A Minibinder on a BrnT Family Toxin: Side Chains at a Strand and Helix Interface

The surface considered here belongs to a bacterial BrnT family toxin, the toxin half of a toxin-antitoxin pair. The binder, a minibinder of 77 residues, covers a patch made of one exposed strand, parts of two helices and a few loop residues. Every structure and every verdict on binding below was computed, not measured at the bench, so whether any of these designs binds in reality is unknown.

Target sequence: MAITYDFEWDPKKAQTNKMKHDVNFEEAATLFLDPMAMTIYDPEHSREEERWVTLGISKNSRLLLVCHTFHEKDLDAVTIRIFSSRKATKREVQEYGELK

Starting binder sequence: MIVTIIVTLKDGSELEVTVPKEEALKYLELFSKLIEEGKVEAINVILTGEGRDRYIIVTDIDWEKIKKKVEEVLEEN

Structure prediction before any mutation:
Amino acid sequence: MAITYDFEWDPKKAQTNKMKHDVNFEEAATLFLDPMAMTIYDPEHSREEERWVTLGISKNSRLLLVCHTFHEKDLDAVTIRIFSSRKATKREVQEYGELK
Amino acid sequence: MIVTIIVTLKDGSELEVTVPKEEALKYLELFSKLIEEGKVEAINVILTGEGRDRYIIVTDIDWEKIKKKVEEVLEEN
């Protein structure tokens, strides 16, 4: 399916995330191109806006977890705001592999 | 504000330009012929320097849609 992805983020949060987790948000954005990515609604952190967690493989072949919003703009366009990203835990790597 | 346009061609080559915001549409239009000729596989547009970064990944290669989307993003920033 052909989709335009429109990612946005706060550069200060991106810099803090890179320092803490060694993940830049440009790489995190590429997770959404992984056809095997898993997206789960995060009700605990969804208060003023709906927040989601996506687990997937990046363009650099790393399994990452991304915390983000999700807005469908059109049938073929989505807007995603990235708040944080980190490398997958051992458990999350196992969960990803269990999909097939 | 700085805009980087990366055009990935179907033969695997990449064309990259980084320009001020004011030049972005001019350079995007230079790629329109390649897009209309079906030679483009993907376009990435990166906007930095205005307190909020944007990264647009286009997999639906349609000149009119791409132009409209980029114009909207530039006007928002």
């Amino acid at each position: 399916m052909a989709i335009t992805y429109d990612f946005e983020w706060d550069p200060k949060k991106a810099q803090t995330n890179k320092m803490k987790h060694d993940v830049n948000f440009e790489e995190a954005a590429t997770l959404f191109l992984d056809p095997m990515a898993m997206t789960i609604y995060d009700p605990e952190h969804s208060r003023e806006e709906e927040r989601w967690v996506t687990l997937g493989i990046s363009k650099n072949s790393r399994l990452l977890l991304v915390c983000h919003t999700f807005h469908e703009k059109d049938l073929d366009a989505v807007t995603i705001r990235i708040f944080s990203s980190r490398k997958a835990t051992k458990r999350e790597v196992q969960e990803y592999g269990e999909l097939k | 504000m700085i805009v980087t346009i990366i055009v990935t061609l179907k033969d695997g080559s990449e064309l990259e330009v980084t320009v001020p915001k004011e030049e972005a549409l001019k350079y995007l239009e230079l790629f329109s012929k390649l897009i209309e000729e079906g030679k483009v596989e993907a376009i990435n547009v990166i906007l930095t320097g205005e307190g909020r970064d944007r990264y647009i990944i286009v997999t639906d290669i349609d000149w009119e849609k791409i132009k409209k989307k980029v114009e909207e993003v530039l006007e928002e920033n």

On the target, the strand from T4 to W9 runs through the middle of the patch. It alternates greasy or aromatic residues (Y5, F7, W9) with acidic ones (D6, E8). Beside it lie helix residues P11, E26, A29, T30 and L33, and at the margins sit A2, I3, K59, K73, D76 and A77. The binder met this strand with its own strand 4, where the backbones of D53, Y55 and I57 hydrogen-bonded with the backbones of target W9, F7 and Y5. Around that core, binder R52 and R54 formed salt bridges with target E8 and D6, and helix 2 contributed K65 and K69, paired with target D76 and D6. Each variant below carried one substitution and was compared with the reference, meaning the best design up to that point.

1. The first variant carried V73K, in helix 2 of the binder. V73 made only slight contact with target D6. What followed for predicted binding was impairment, so the starting design remained the reference. The model did not place K73 reliably, so no new contact can be described. A lysine might have been expected to suit an acidic neighbor, and the contacts do not explain why it did not.

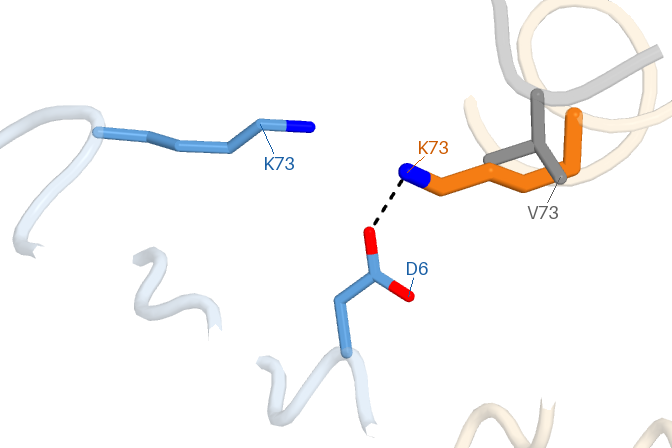
V73K on the binder, with the old side chain in gray, the new one in orange and target residues D6 and K73 in blue. Each close-up shows one of several predicted models, with close polar atoms joined by dashes; the text follows the consensus of the predictions, so the two can differ.

2. The next substitution was K69Y, also in helix 2. K69 lay against target D6 and formed a salt bridge with it, but it also sat near the positive charge of target K73. Adding K69Y was predicted to make binding tighter, and the variant became the reference. Y69 touched target T4, D6, K73, L75 and A77 and kept a hydrogen bond to D6. Elsewhere, the D53 side chain lost its hydrogen bond to target W9. A likely reason for the gain is that the aromatic ring covered more surface while its hydroxyl still served the acid.

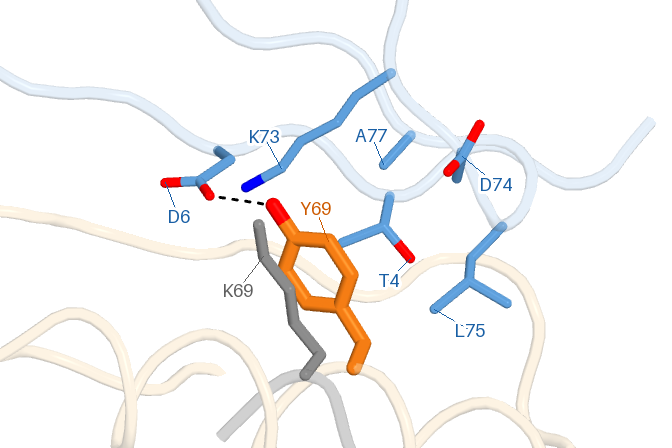
K69Y on the binder, shown with target residues T4, D6, K73, D74, L75 and A77.

3. T59P altered the loop that follows strand 4. The T59 side chain hydrogen-bonded to the backbone of target I3 and rested against target Y5. With T59P, the binder was predicted to rank below the reference, which was kept. P59 still touched I3, but the hydrogen bond and the contact with Y5 were gone. Proline's side chain has no hydroxyl, which probably accounts for at least part of the loss.

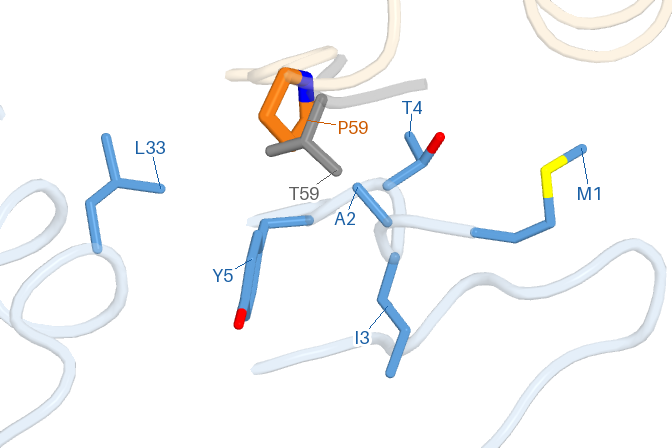
T59P on the binder, shown with target residues M1, A2, I3, T4, Y5 and L33.

4. Y69F returned to the tyrosine introduced earlier and removed only its hydroxyl. Y69 touched target T4, D6, K73, L75 and A77 and hydrogen-bonded to D6. What followed for predicted binding was again impairment, and Y69 stayed in the reference. F69 kept T4, D6 and A77 but lost the hydrogen bond and the contacts with K73 and L75. Because the two side chains differ only in that hydroxyl, the inference is that it matters here, and that the ring alone is not enough.

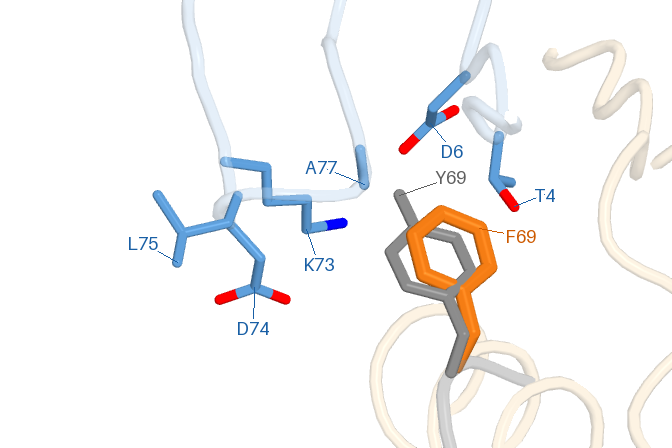
Y69F on the binder, shown with target residues T4, D6, K73, D74, L75 and A77.

5. T8D fell in strand 1 of the binder, where T8 had no lasting contact with the target. Adding T8D was predicted to make binding tighter, and the variant became the new reference. D8 formed a salt bridge with target K59, and this pairing of opposite charges is the likeliest source of the gain. There were side effects. The D53 side chain regained its hydrogen bond to W9 but now sat near the negative charge of target E26, while T59 lost its hydrogen bond to I3 and its contact with Y5.

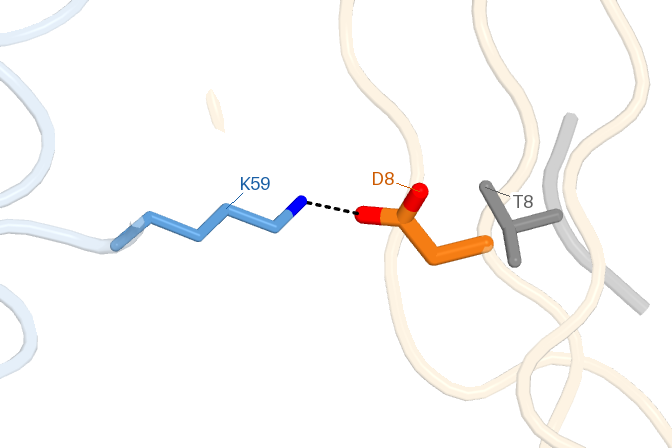
T8D on the binder, shown with target residue K59.

6. T59E tested the loop position again. In the new reference, T59 made only light contact with target I3 and L33. With T59E, the binder was predicted to rank below the reference, which did not change. E59 lay against L33. A charged side chain gains little from a leucine, which may be why the substitution did not pay.

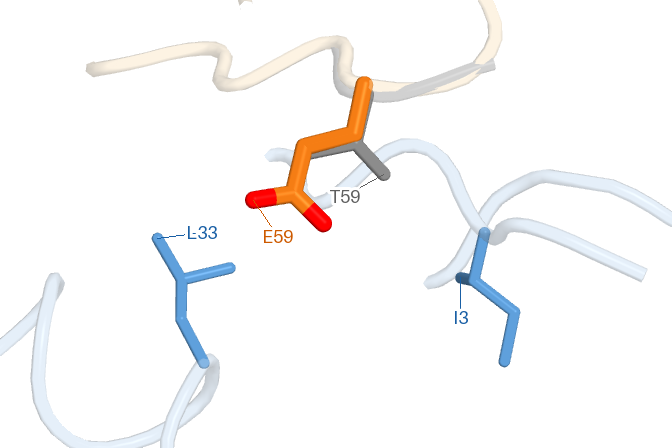
T59E on the binder, shown with target residues I3 and L33.

7. D53G removed a whole side chain from strand 4. D53 hydrogen-bonded to target W9 through both its backbone and its side chain, touched W9 and P11, and sat near the like charge of E26. What followed for predicted binding was enhancement, and G53 was carried forward. The backbone hydrogen bond with W9 survived and the side-chain contacts disappeared, while T59 recovered its hydrogen bond to the backbone of I3. Relief from the repulsion between D53 and E26 is a plausible reason.

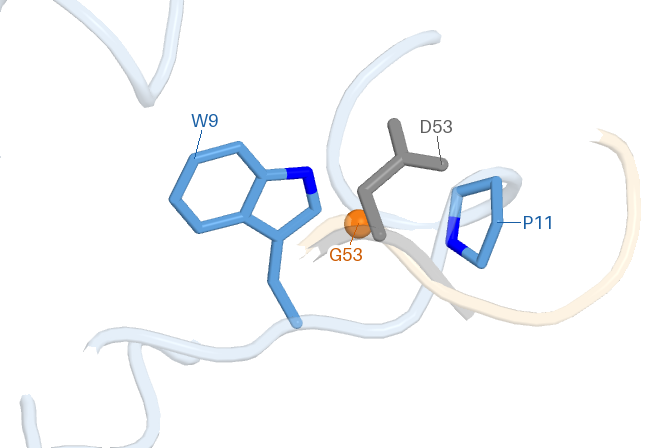
D53G on the binder, shown with target residues W9 and P11.

8. I57Q placed a polar side chain near the end of strand 4. I57 touched target Y5, F7 and L33, and its backbone hydrogen-bonded with Y5. Adding I57Q was predicted to make binding much weaker, so I57 was retained. Q57 kept the backbone hydrogen bond and the contacts with F7 and L33 but lost the side-chain contact with Y5. The probable cause is polarity, since an amide is poorly matched to such greasy surroundings.

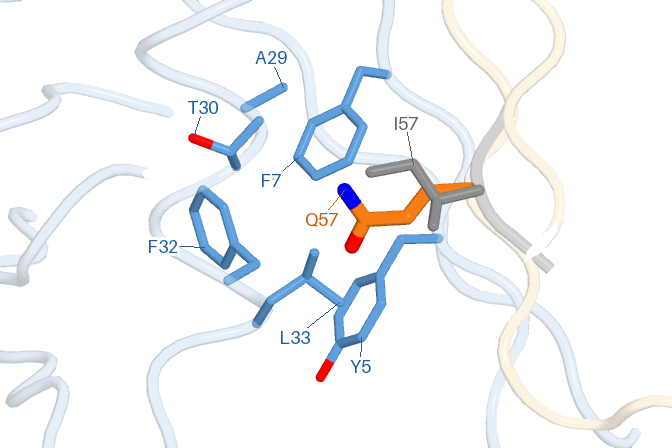
I57Q on the binder, shown with target residues Y5, F7, A29, T30, F32 and L33.

9. Y55E changed the central residue of strand 4. Y55 touched target F7, W9, E26 and A29, and its backbone hydrogen-bonded with F7. With Y55E, the binder was predicted to rank far below the reference, which stood. E55 kept the backbone hydrogen bond but touched only W9, although I57 picked up contacts with A29 and T30. The variant gave up an aromatic ring and put a negative charge in a region that already holds target E26, a likely reason for the size of the drop.

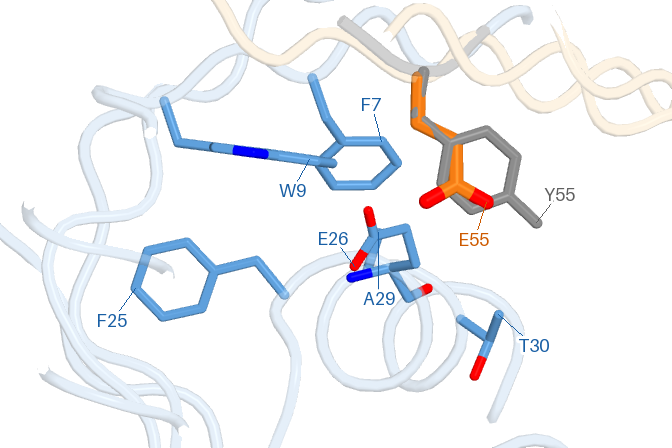
Y55E on the binder, shown with target residues F7, W9, F25, E26, A29 and T30.

10. I57E put a charge where I57 touched target Y5, F7 and L33. What followed for predicted binding was severe impairment, and the isoleucine stayed. The model gave no dependable position for E57, so its contacts cannot be read. The result agrees with that of I57Q, and the same inference applies: this greasy site does not welcome a polar or charged side chain.

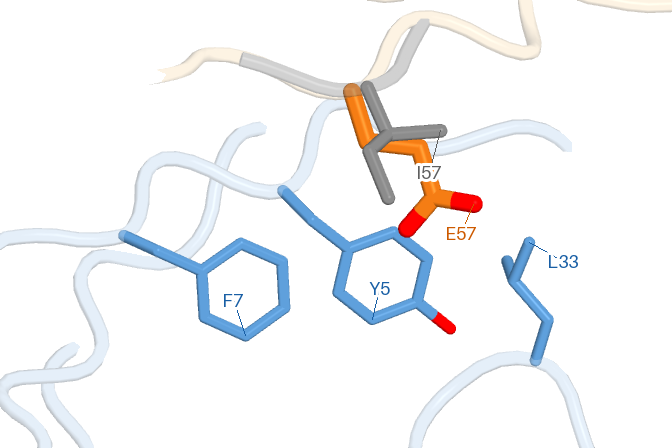
I57E on the binder, laid onto the earlier design's pose, shown with target residues Y5, F7 and L33.

11. D60W replaced a small acidic loop residue with a large aromatic one. D60 rested against target A2. Adding D60W was predicted to make binding much weaker, and the reference was unchanged. The placement of W60 could not be trusted. Its bulk may not fit here, but the contacts neither confirm nor exclude that.

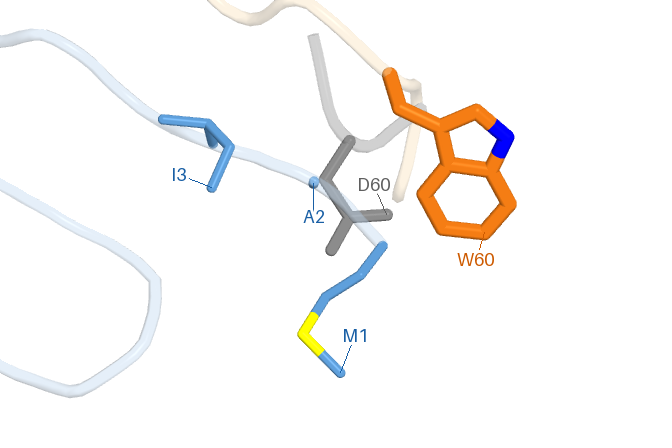
D60W on the binder, shown with target residues M1, A2 and I3.

12. Y55F removed only the hydroxyl of Y55, which touched target F7, W9, E26 and A29. With Y55F, the binder was predicted to rank below the reference, though not by the wide margin seen with Y55E. F55 kept the backbone hydrogen bond with F7 and the contacts with W9, E26 and A29, but its side chain no longer touched F7. Since the ring remained, the hydroxyl appears to contribute something, yet Y55 showed no side-chain hydrogen bond to the target that would say what.

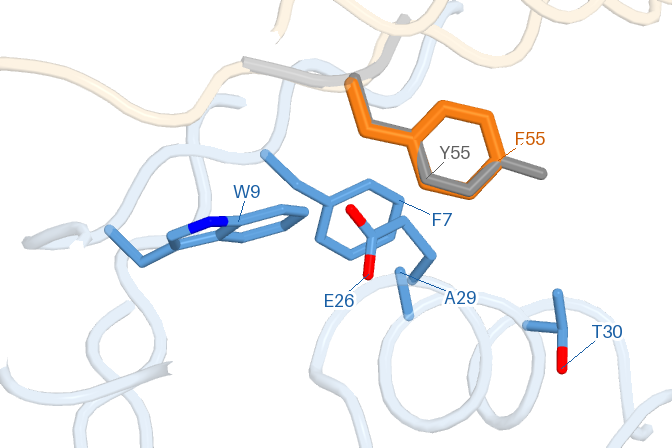
Y55F on the binder, shown with target residues F7, W9, E26, A29 and T30.

13. G51F lay in the loop just before strand 4, where G51 scarcely met target P11. What followed for predicted binding was no net effect, and the reference was kept. F51 met P11 just as lightly. The added ring seems to have found no surface to cover, which would fit the flat result.

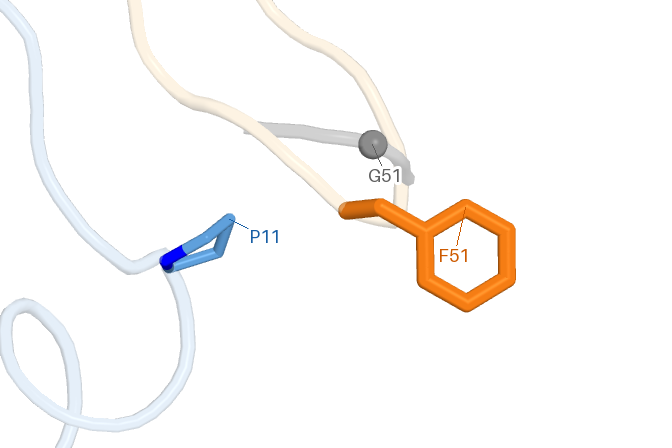
G51F on the binder, shown with target residue P11.

14. D8W replaced the aspartate that formed a salt bridge with target K59. Adding D8W was predicted to make binding much weaker, so D8 was kept. W8 had no reliable placement. Tryptophan carries no negative charge to pair with K59, which probably contributed to the loss.

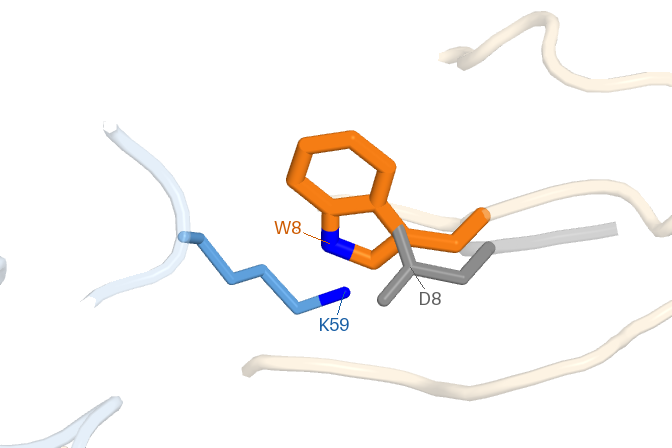
D8W on the binder, shown with target residue K59.

15. V58N lay in strand 4, where V58 made only glancing contact with target I3 and T4. With V58N, the binder was predicted to rank far below the reference, which held. N58 could not be placed with confidence. So large a drop from so slight a contact is not explained by what V58 touched on the target.

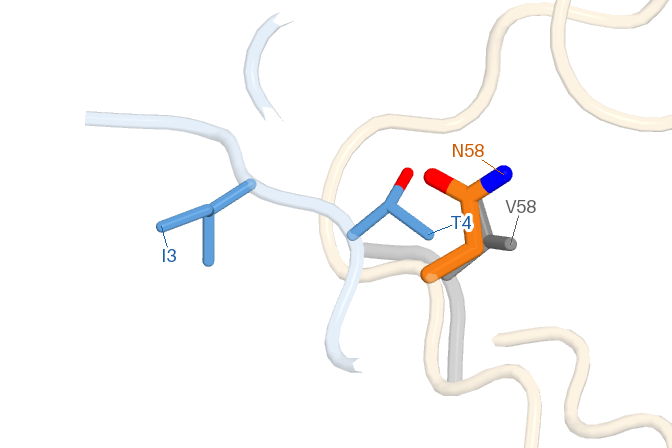
V58N on the binder, laid onto the earlier design's pose, shown with target residues I3 and T4.

16. D8P again removed the partner of target K59. What followed for predicted binding was severe impairment, and D8 remained in place. P8 made no lasting contact with the target, although D60 now touched I3. Loss of the salt bridge is a likely part of the reason, but perhaps not all of it, since the original T8 lacked that bridge too.

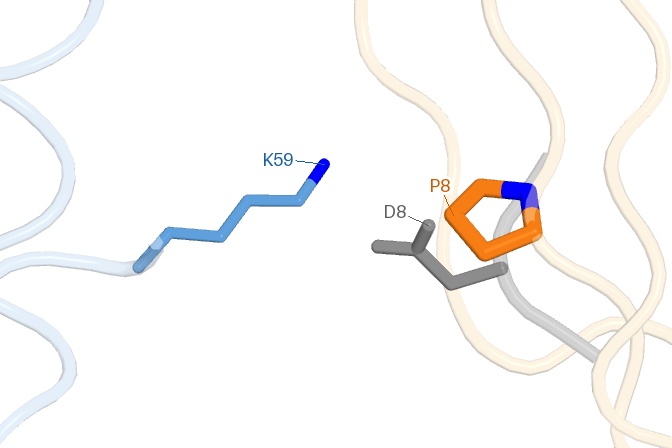
D8P on the binder, shown with target residue K59.

17. I56F enlarged a strand 4 residue that lay against target D6. Adding I56F was predicted to make binding much weaker, and the isoleucine was retained. F56 still lay against D6, so the contacts do not account for the result. The greater size of phenylalanine may be at fault, but that is only a guess.

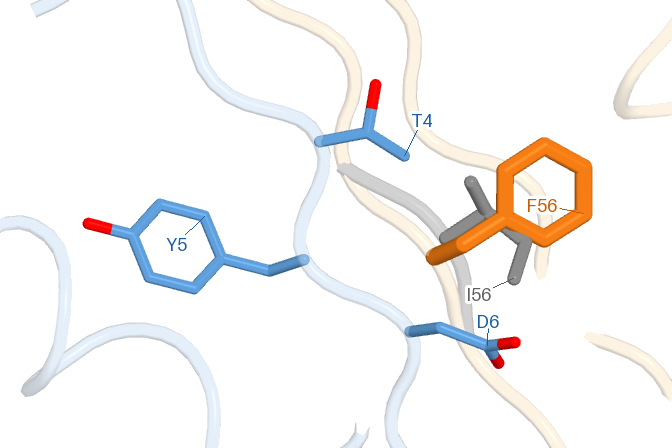
I56F on the binder, shown with target residues T4, Y5 and D6.

18. R52V acted at the start of strand 4, where R52 formed a salt bridge with target E8. With R52V, the binder was predicted to rank above the reference, and it took that place. V52 only grazed P11, and the salt bridge was gone. The contacts therefore do not explain the gain, which is a caution against assuming that every salt bridge pays for itself.

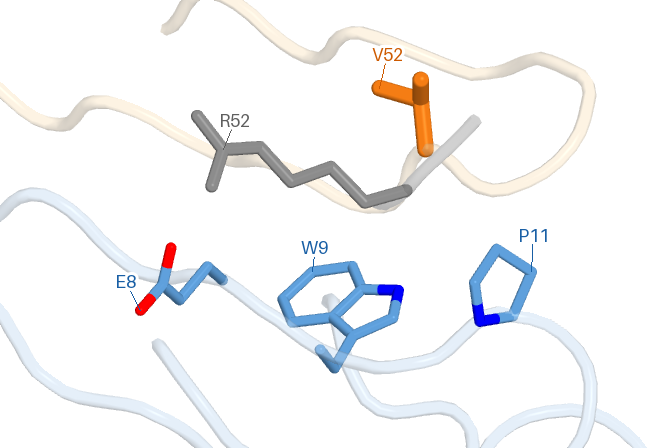
R52V on the binder, shown with target residues E8, W9 and P11.

This last variant was the best design overall, predicted to bind far better than the starting one. It carried K69Y, T8D, D53G and R52V.

Final binder sequence: MIVTIIVDLKDGSELEVTVPKEEALKYLELFSKLIEEGKVEAINVILTGEGVGRYIIVTDIDWEKIKKYVEEVLEEN

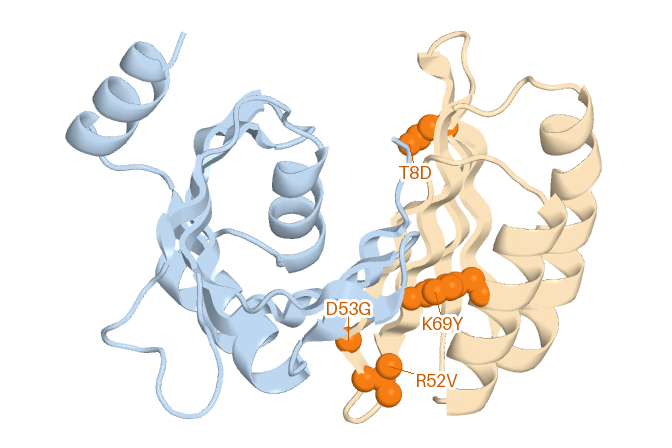
The whole final complex, with the target in pale blue, the binder in pale orange and the side chains that differ from the start as orange spheres.

What this target wants from a binder, as far as the predictions show, is first a strand that pairs with its own strand from Y5 to W9. In the final model the backbones of binder G53, Y55 and I57 make those hydrogen bonds, but Q57 and E55 kept theirs and still fared far worse, so the side chains must suit the surface as well. Position 55 favors tyrosine, against target F7, W9, E26 and A29; phenylalanine was worse and glutamate far worse. Position 57 favors a greasy side chain such as isoleucine, against F7 and L33, and both polar replacements were heavily penalized.

Around that core, the predictions favor chemistry matched to each neighbor. Position 69 wants an aromatic ring with a hydroxyl, near target D6 and K73. Position 8 wants an acid facing K59, which binder E14 also engages in the final model. Position 59 favors threonine over proline or glutamate, although its hydrogen bond to I3 came and went. Binder R54 and K65 end in salt bridges with target D6 and D76, but neither was varied, so their worth is untested.

The main things to avoid are polar or charged side chains in the greasy center and an acid at position 53, near target E26, where glycine did better. Valine was preferred to arginine at position 52 and to lysine at position 73, for reasons the contacts leave open. Tryptophan at position 60, asparagine at 58 and phenylalanine at 56 were all strongly disfavored, so those sites are best left alone, whereas position 51 appears indifferent to a phenylalanine.